# Side-chain changes in a minibinder against a uracil-DNA glycosylase-like protein

The target is a bacterial uracil-DNA glycosylase-like domain-containing protein.

Target sequence: MEAVPDDVAGAAFARCLHDIRACRECKGALAHEPRPVVVADRRARVLIIGQAPGRIVHETGIPWNDRSGDRLRQWLQISYDDFYADRRIAVVPMGFCFPGTGANGDLPPRPECAPRWHRPLLTAMPEVRLALLVGTYAQRNYLDVPRDWTLTDVVRNGPAHDADGRVLFPLPHPSPRNLAWFKHNPWFDAHIVPALRAALAEAFA

Starting binder: MSLFNGGNISLERFQKIFDFYLDVMKKLYKKGQMTKEQIQSIYDAIIDQYPDYKEEGKKEFEEFLKAIDQ

In silico complex, binder last:
Amino acid sequence: MEAVPDDVAGAAFARCLHDIRACRECKGALAHEPRPVVVADRRARVLIIGQAPGRIVHETGIPWNDRSGDRLRQWLQISYDDFYADRRIAVVPMGFCFPGTGANGDLPPRPECAPRWHRPLLTAMPEVRLALLVGTYAQRNYLDVPRDWTLTDVVRNGPAHDADGRVLFPLPHPSPRNLAWFKHNPWFDAHIVPALRAALAEAFA
Amino acid sequence: MSLFNGGNISLERFQKIFDFYLDVMKKLYKKGQMTKEQIQSIYDAIIDQYPDYKEEGKKEFEEFLKAIDQ
């Protein structure tokens, strides 16, 4: 079972990424034009799976270019410039398009999105060592946790390993809307963030 | 369980994933933000990832469709 030649695998990856970016399947379901937001490279080592672009990300096309992204980069100790220049970091949300806003914040990621696109894209990035699972939607899809666990339970329990030894690291969403959660859970900054930084350093080694 | 190898999971794990997607689809359907055609397409995509559970998924999906308008 020979690995796919590099030029063939590269073309398939580029085609997949192009198709994701061209996707307009949710046009009739959204109040706005779909705008898929994804950053990926075949050589990615760290994968960030968030929920979906927010309004500012939708408007700019730049993943995590908002207040949530500022906090995420602080946790990771990566500068704005390095975050976007480092091809070892991929951003592959559960929904590639901003889903709109409801009464209690953003709507869920469009559920048709990840089942269609995640498998072909993620399998084409064989060097991923660490996946950050930001928020409940990524966590429910990629971690096997008890049905009755809250986000707090999942984050406190910490990272798991997949069958290939990759680290699956759950995180709360870094939104400013969640400030109260961080005040009530000081163990996150004290214990989880240092462990996250160690996992990141390991993934880049 | 492999992040990139989604076909090798237990029935219990599949049911957790499937239930999660059904819950999200139900919420969107009740808000008028998803059609039954879209729901069918999502089901098909999930089963394509987990073909070993096609029969179990089909049973639960048929019940879901019967219940969603009641």

All structures and binding effects here are computed rather than measured.

## 1. K16G

The first variant changes the starting design, our initial reference, by K16G, and the predicted outcome for binding is a decline. Lys16, in the binder's first helix, forms a salt bridge with target Asp144, hydrogen-bonds to the backbone of Val145 and rests against Arg147. Glycine has no side chain and keeps none of this. Binder Ala45 and Ile46 also lose contact with target Pro115.

Losing the charge pair is a likely cause, although glycine's poor helix propensity could contribute too. Lys16 stays.

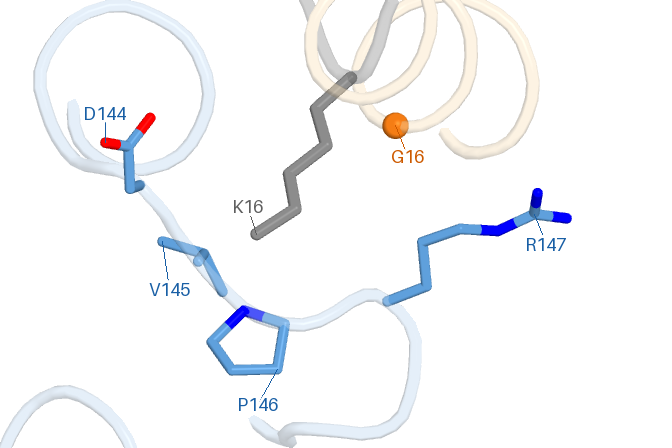
K16G beside target Asp144, Val145 and Arg147, with the old side chain in gray, the new residue in orange and the target in blue. Each close-up shows one of several predicted models, with close polar atoms joined by dashes; some don't hold up in repeat predictions, and the text doesn't count them.

## 2. I42Y

Introducing I42Y into the binder greatly raises its predicted affinity for the target. Ile42, in the second helix, lies against target Pro111 and Glu112. Tyrosine instead contacts Pro108, Arg110 and Pro111 and hydrogen-bonds to the Pro108 backbone. This proline-rich target loop plausibly suits it because proline rings stack well against aromatics, while an exposed backbone carbonyl can accept a bond from the hydroxyl.

The pose also shifts, so the gain may not be entirely local. Binder Tyr21 now bonds to the backbone of target Pro109, and binder Phe20 and Asp19 gain packing against target Thr136 and Arg147, respectively. Binder Arg13 and Lys16 give up some contacts, including the latter's bond to target Val145. This variant becomes the reference.

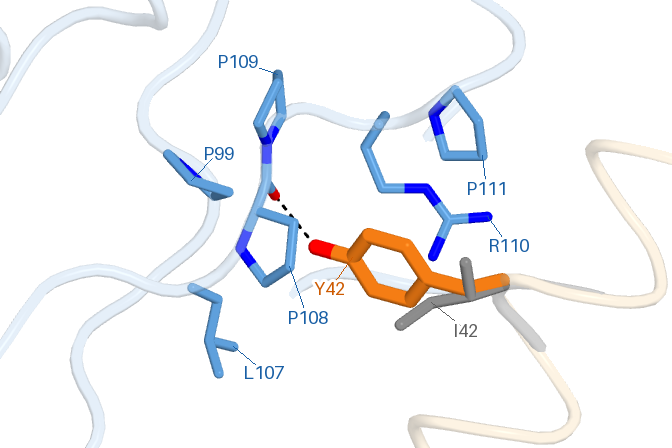
I42Y at target Pro108, Arg110 and Pro111, with the old binder laid onto the new pose.

## 3. L3Y

For L3Y, the model expects binding to hold. Leu3, in the binder's N-terminal loop, sits among target Leu122, Ala131, Tyr142 and Leu168, with its backbone bonded to Asp162. Tyrosine keeps Leu122 and Tyr142 but trades the other contacts, including the hydrogen bond, for packing against Asp162 and Arg166. The exchange of nonpolar neighbors for charged ones appears to come out even, and the reference keeps Leu3.

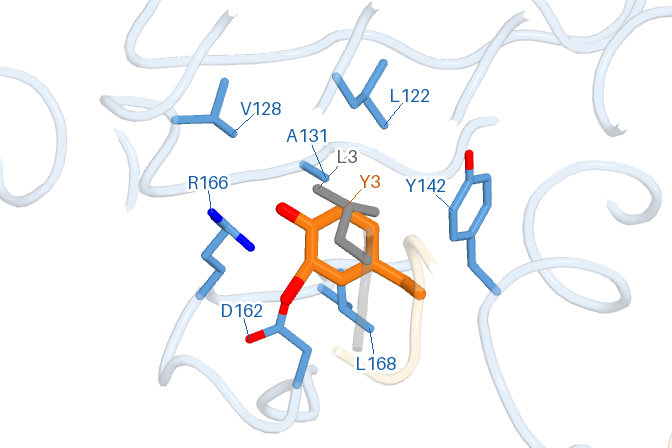
L3Y among target Leu122, Tyr142, Asp162 and Arg166.

## 4. M1L+Q33S

Two changes are made together, M1L+Q33S, and predicted binding is essentially unchanged. Binder Met1 has a backbone-to-backbone hydrogen bond with target Ala163, whereas leucine only grazes Tyr142 and Asp162. In the loop after the binder's first helix, Gln33 lies against target Gly102, Ala103 and Asn104. Serine keeps the Gly102 contact and bonds to the Asn104 backbone.

Either both changes matter little or their effects cancel. Neither is carried forward.

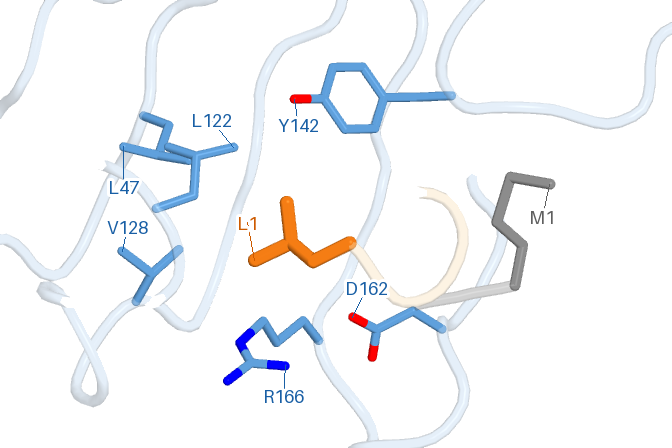
M1L near target Tyr142 and Asp162, with the old binder laid onto the new pose.

## 5. R13M

Introducing R13M lowers the binder's predicted affinity. From the first helix, Arg13 hydrogen-bonds to the backbones of target Asn141 and Leu143 and forms a salt bridge with Asp144. Methionine merely brushes Arg140, Asn141 and Leu143.

A target helix ends here, and such ends typically leave carbonyls available to hydrogen-bond donors. Methionine is long and flexible but has neither arginine's donors nor its charge, which probably explains the loss. Arg13 stays.

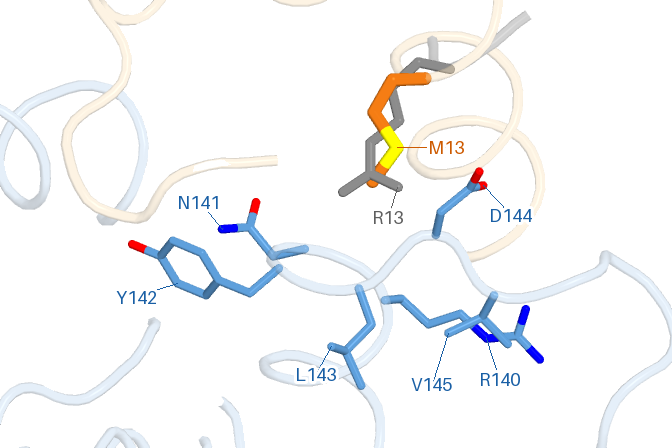
R13M beside target Arg140, Asn141, Leu143 and Asp144.

## 6. S41N

With S41N, binding is expected to stay level. Ser41, in the binder's second helix, hydrogen-bonds to target Arg110 through both backbone and side chain. Asparagine retains only the side-chain bond, which suggests that another small polar residue can serve about as well. The reference keeps serine.

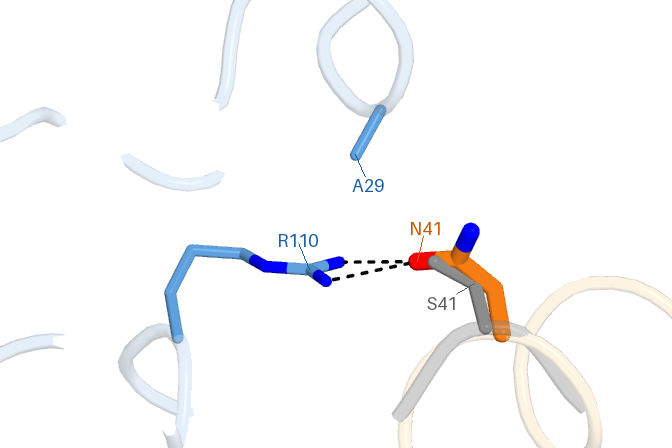
S41N with target Ala29 and Arg110.

## 7. Q33M+Y42F

This variant carries Q33M+Y42F, and the predicted outcome is a steep decline in binding. Binder Phe42 still touches target Pro108 and Pro111, but it lacks the hydroxyl that bonded to the Pro108 backbone and no longer contacts Arg110. Binder Tyr21 also loses its bond to target Pro109. At binder position 33, methionine keeps target Gly102 and Asn104 and exchanges Ala103 for Leu107.

The missing hydroxyl is the leading suspect, given what tyrosine brought in variant 2. The changes come together, however, so a cost from methionine cannot be excluded. Both are dropped.

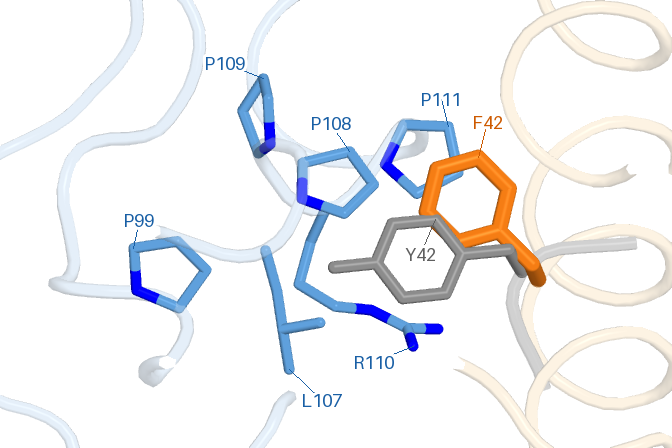
Y42F against target Pro108, Pro109, Arg110 and Pro111.

## 8. L3F

Introducing L3F keeps the binder's modelled affinity about where it is. Phenylalanine retains leucine's contacts with target Leu122, Ala131, Tyr142 and Leu168 and also reaches Leu47, but the backbone bond to Asp162 is lost. This hydrophobic patch seems to accept a larger side chain without rewarding it, much as with tyrosine. Leu3 remains.

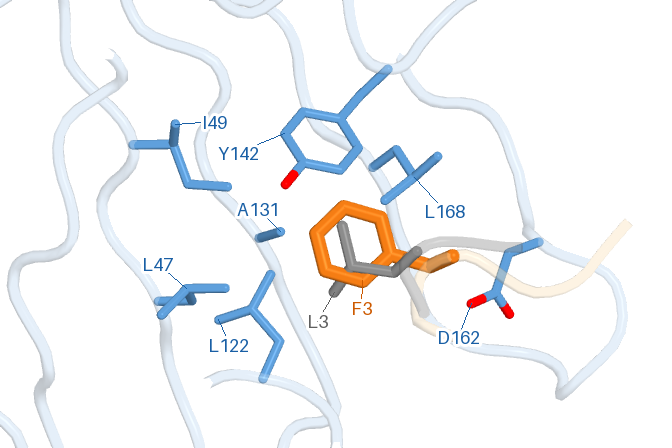
L3F among target Leu47, Leu122, Ala131, Tyr142 and Leu168.

## 9. F4L+Q49S

For F4L+Q49S, the model expects binding to rise. Phe4, in the binder's N-terminal loop, contacts target Leu122, Thr123 and Arg166, and leucine keeps only Leu122 and Thr123. Gln49, at the end of the binder's second helix, lies against target Glu112 and Pro115, and serine keeps only Pro115. Binder Asp19 also loses its packing against target Arg147.

Since contacts are only lost, they do not explain the improvement. Smaller side chains might settle more easily, but neither change can be credited alone. The pair joins I42Y in the new reference.

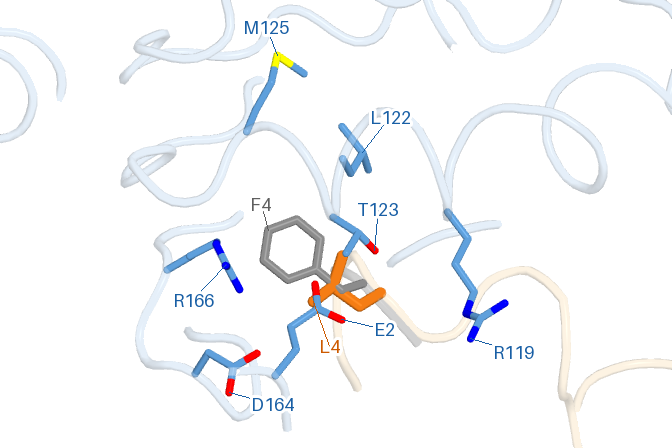
F4L beside target Leu122, Thr123 and Arg166.

## 10. S2A

The change here is S2A, and it makes no real difference to predicted binding. Binder Ser2 only skims target Tyr142, Asp162, Ala163 and Asp164, and alanine is similarly peripheral. The hydroxyl apparently does little for the interface, and the change is not kept.

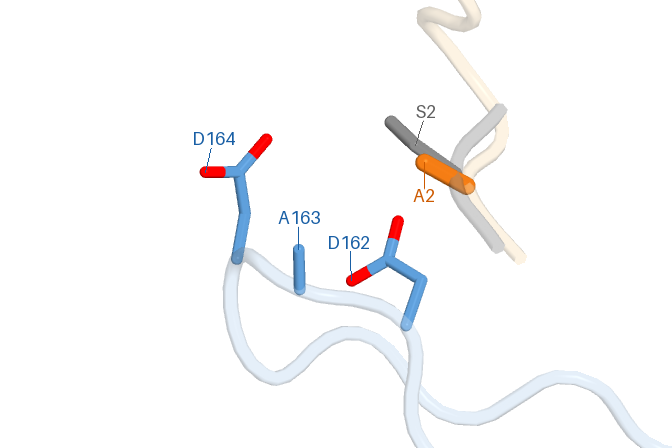
S2A near target Asp162, Ala163 and Asp164.

## 11. F20W+I46F

Putting F20W+I46F into the binder leaves its computed affinity about the same. Tryptophan in the first helix covers the same target residues as binder Phe20, namely Thr136, Tyr137 and Arg140. Phenylalanine in the second helix meets target Pro111, just as binder Ile46 does.

Nearby contacts rearrange: binder Met25 reaches target Pro108, while binder Tyr21 loses its bond to target Pro109 and its contact with Tyr137. The larger side chains find no new partners themselves, which may be why nothing is gained. Neither is adopted.

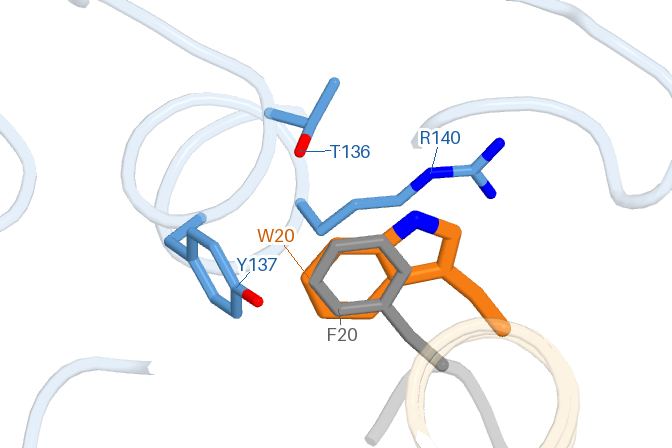
F20W against target Thr136, Tyr137 and Arg140.

## 12. L28I+Q33T

For L28I+Q33T, binding is predicted to hold. Binder position 28, in the first helix, touches target Pro108 with either leucine or isoleucine. Binder Gln33 contacts target Ala103 and Asn104 in the current reference, while threonine contacts Gly102 and Ala103 and bonds to the Ala103 backbone. As with serine earlier, a new bond to this loop comes with no net benefit. The reference is unchanged.

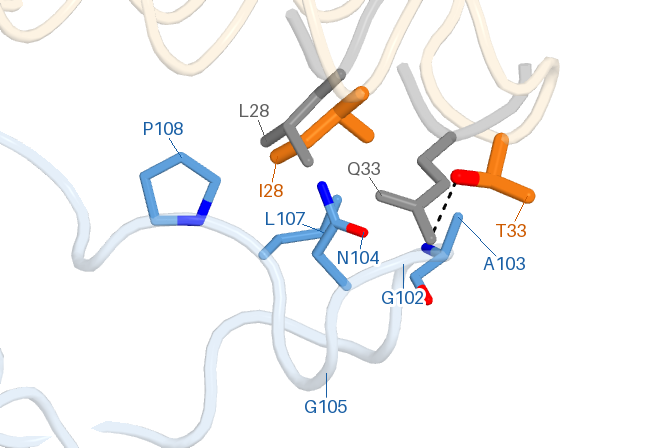
L28I+Q33T along target Gly102, Ala103, Asn104 and Pro108.

## 13. Y50F

Next comes Y50F, and the predicted outcome is no appreciable change in binding. This binder loop residue rests on target Pro115 with or without its hydroxyl. Unlike binder Tyr42, it makes no hydrogen bond to the target, so the ring is probably all this contact uses. Tyr50 stays.

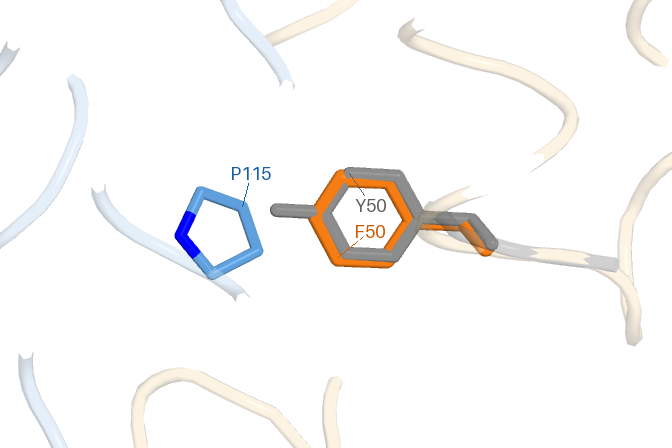
Y50F beside target Pro115.

## 14. Q33E

Introducing Q33E preserves the binder's predicted affinity. Glutamate keeps the contacts with target Ala103 and Asn104, adds Gly102, and hydrogen-bonds to both the backbone and side chain of Asn104. Binder Tyr21 also gains contact with target Pro108.

The richer contacts bring no clear gain, perhaps because stripping water from a charged group costs about as much as the new bonds return. Gln33 is retained.

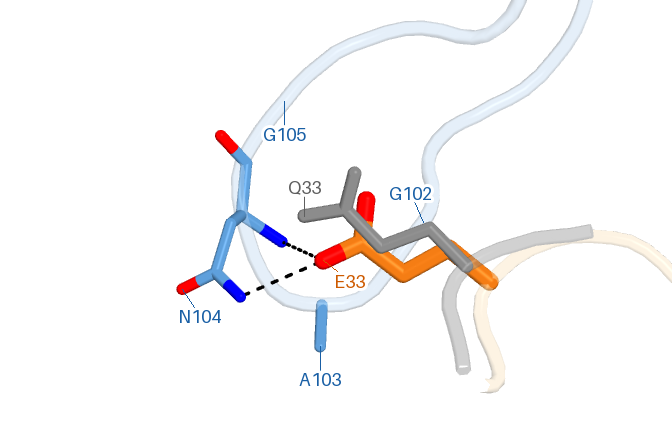
Q33E with target Gly102, Ala103 and Asn104.

## 15. D19E+F20Y

With D19E+F20Y, the model expects binding to remain steady. Glutamate preserves the salt bridge from binder Asp19 to target Arg147, and tyrosine occupies phenylalanine's place on target Thr136, Tyr137 and Arg140. Along the same binder helix, Gln15 and Lys16 gain hydrogen bonds, while Arg13 loses its bond to target Leu143.

Both changes conserve the chemistry already in use, an acid and an aromatic ring, which fits the level result. Neither is carried forward.

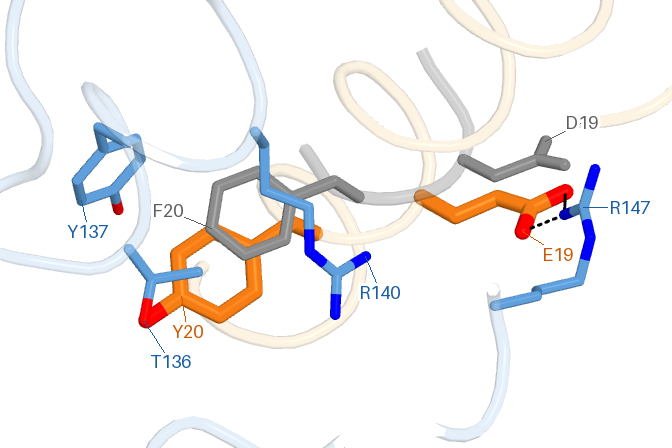
D19E+F20Y facing target Thr136, Tyr137, Arg140 and Arg147.

## 16. F20T+Y42D

The binder receives F20T+Y42D, and the outcome is a large decline in predicted binding. Binder Thr20 still contacts target Thr136, Tyr137 and Arg140 and adds a hydrogen bond to Arg140. Binder Asp42, however, leaves target Pro108, Arg110 and Pro111 for Gly102 and Ala103, bonding to the Ala103 backbone, and the binder adopts a different pose.

Aspartate offers neither a ring for the prolines nor a donor for the carbonyl, so it probably removes an anchor. Losing the ring at binder position 20 may also contribute. Both changes are discarded.

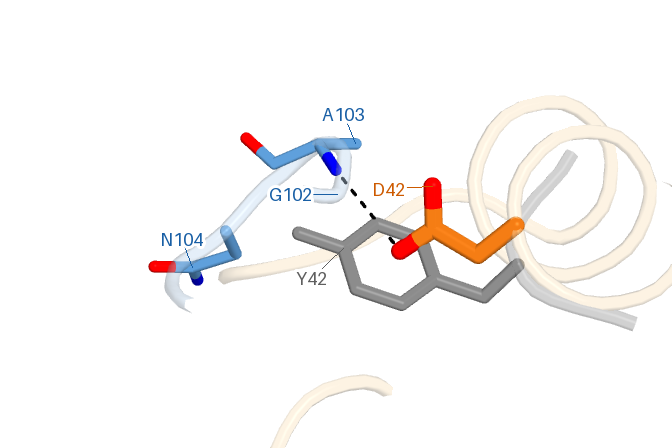
Y42D near target Gly102, Ala103 and Asn104, with the old binder laid onto the new pose.

## The resulting design and what the target wants

The best design overall is variant 9, which carries F4L+I42Y+Q49S. It is predicted to bind far better than the start, and its interface is modelled with confidence.

Final binder: MSLLNGGNISLERFQKIFDFYLDVMKKLYKKGQMTKEQIQSYYDAIIDSYPDYKEEGKKEFEEFLKAIDQ

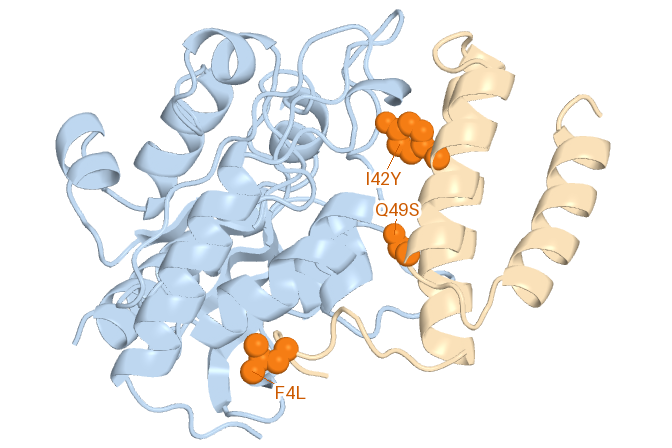
The whole final complex, with the target in pale blue, the binder in pale orange and the F4L+I42Y+Q49S side chains as orange spheres.

Above all, the predictions favor tyrosine at binder position 42, with its ring against the target's Pro108 to Pro111 loop and a hydrogen bond to that loop's backbone. They also favor long, positively charged hydrogen-bond donors at binder positions 13 and 16, here arginine and lysine, facing target Asp144 and the nearby backbone. Binder Leu4 and Ser49 are favored as a pair.

The supporting binder positions look more permissive. Position 3 accepts leucine or an aromatic, 41 serine or asparagine, and 50 tyrosine or phenylalanine. In paired changes, 19 accepts either acid and 20 another aromatic. Extra bulk at 3, 20 or 46 and extra hydrogen bonds from 33 bring no predicted gain. The changes to avoid are those that strip the charged side chain from 13 or 16 and, judging from the paired variants, those that take the hydroxyl or the ring from Tyr42.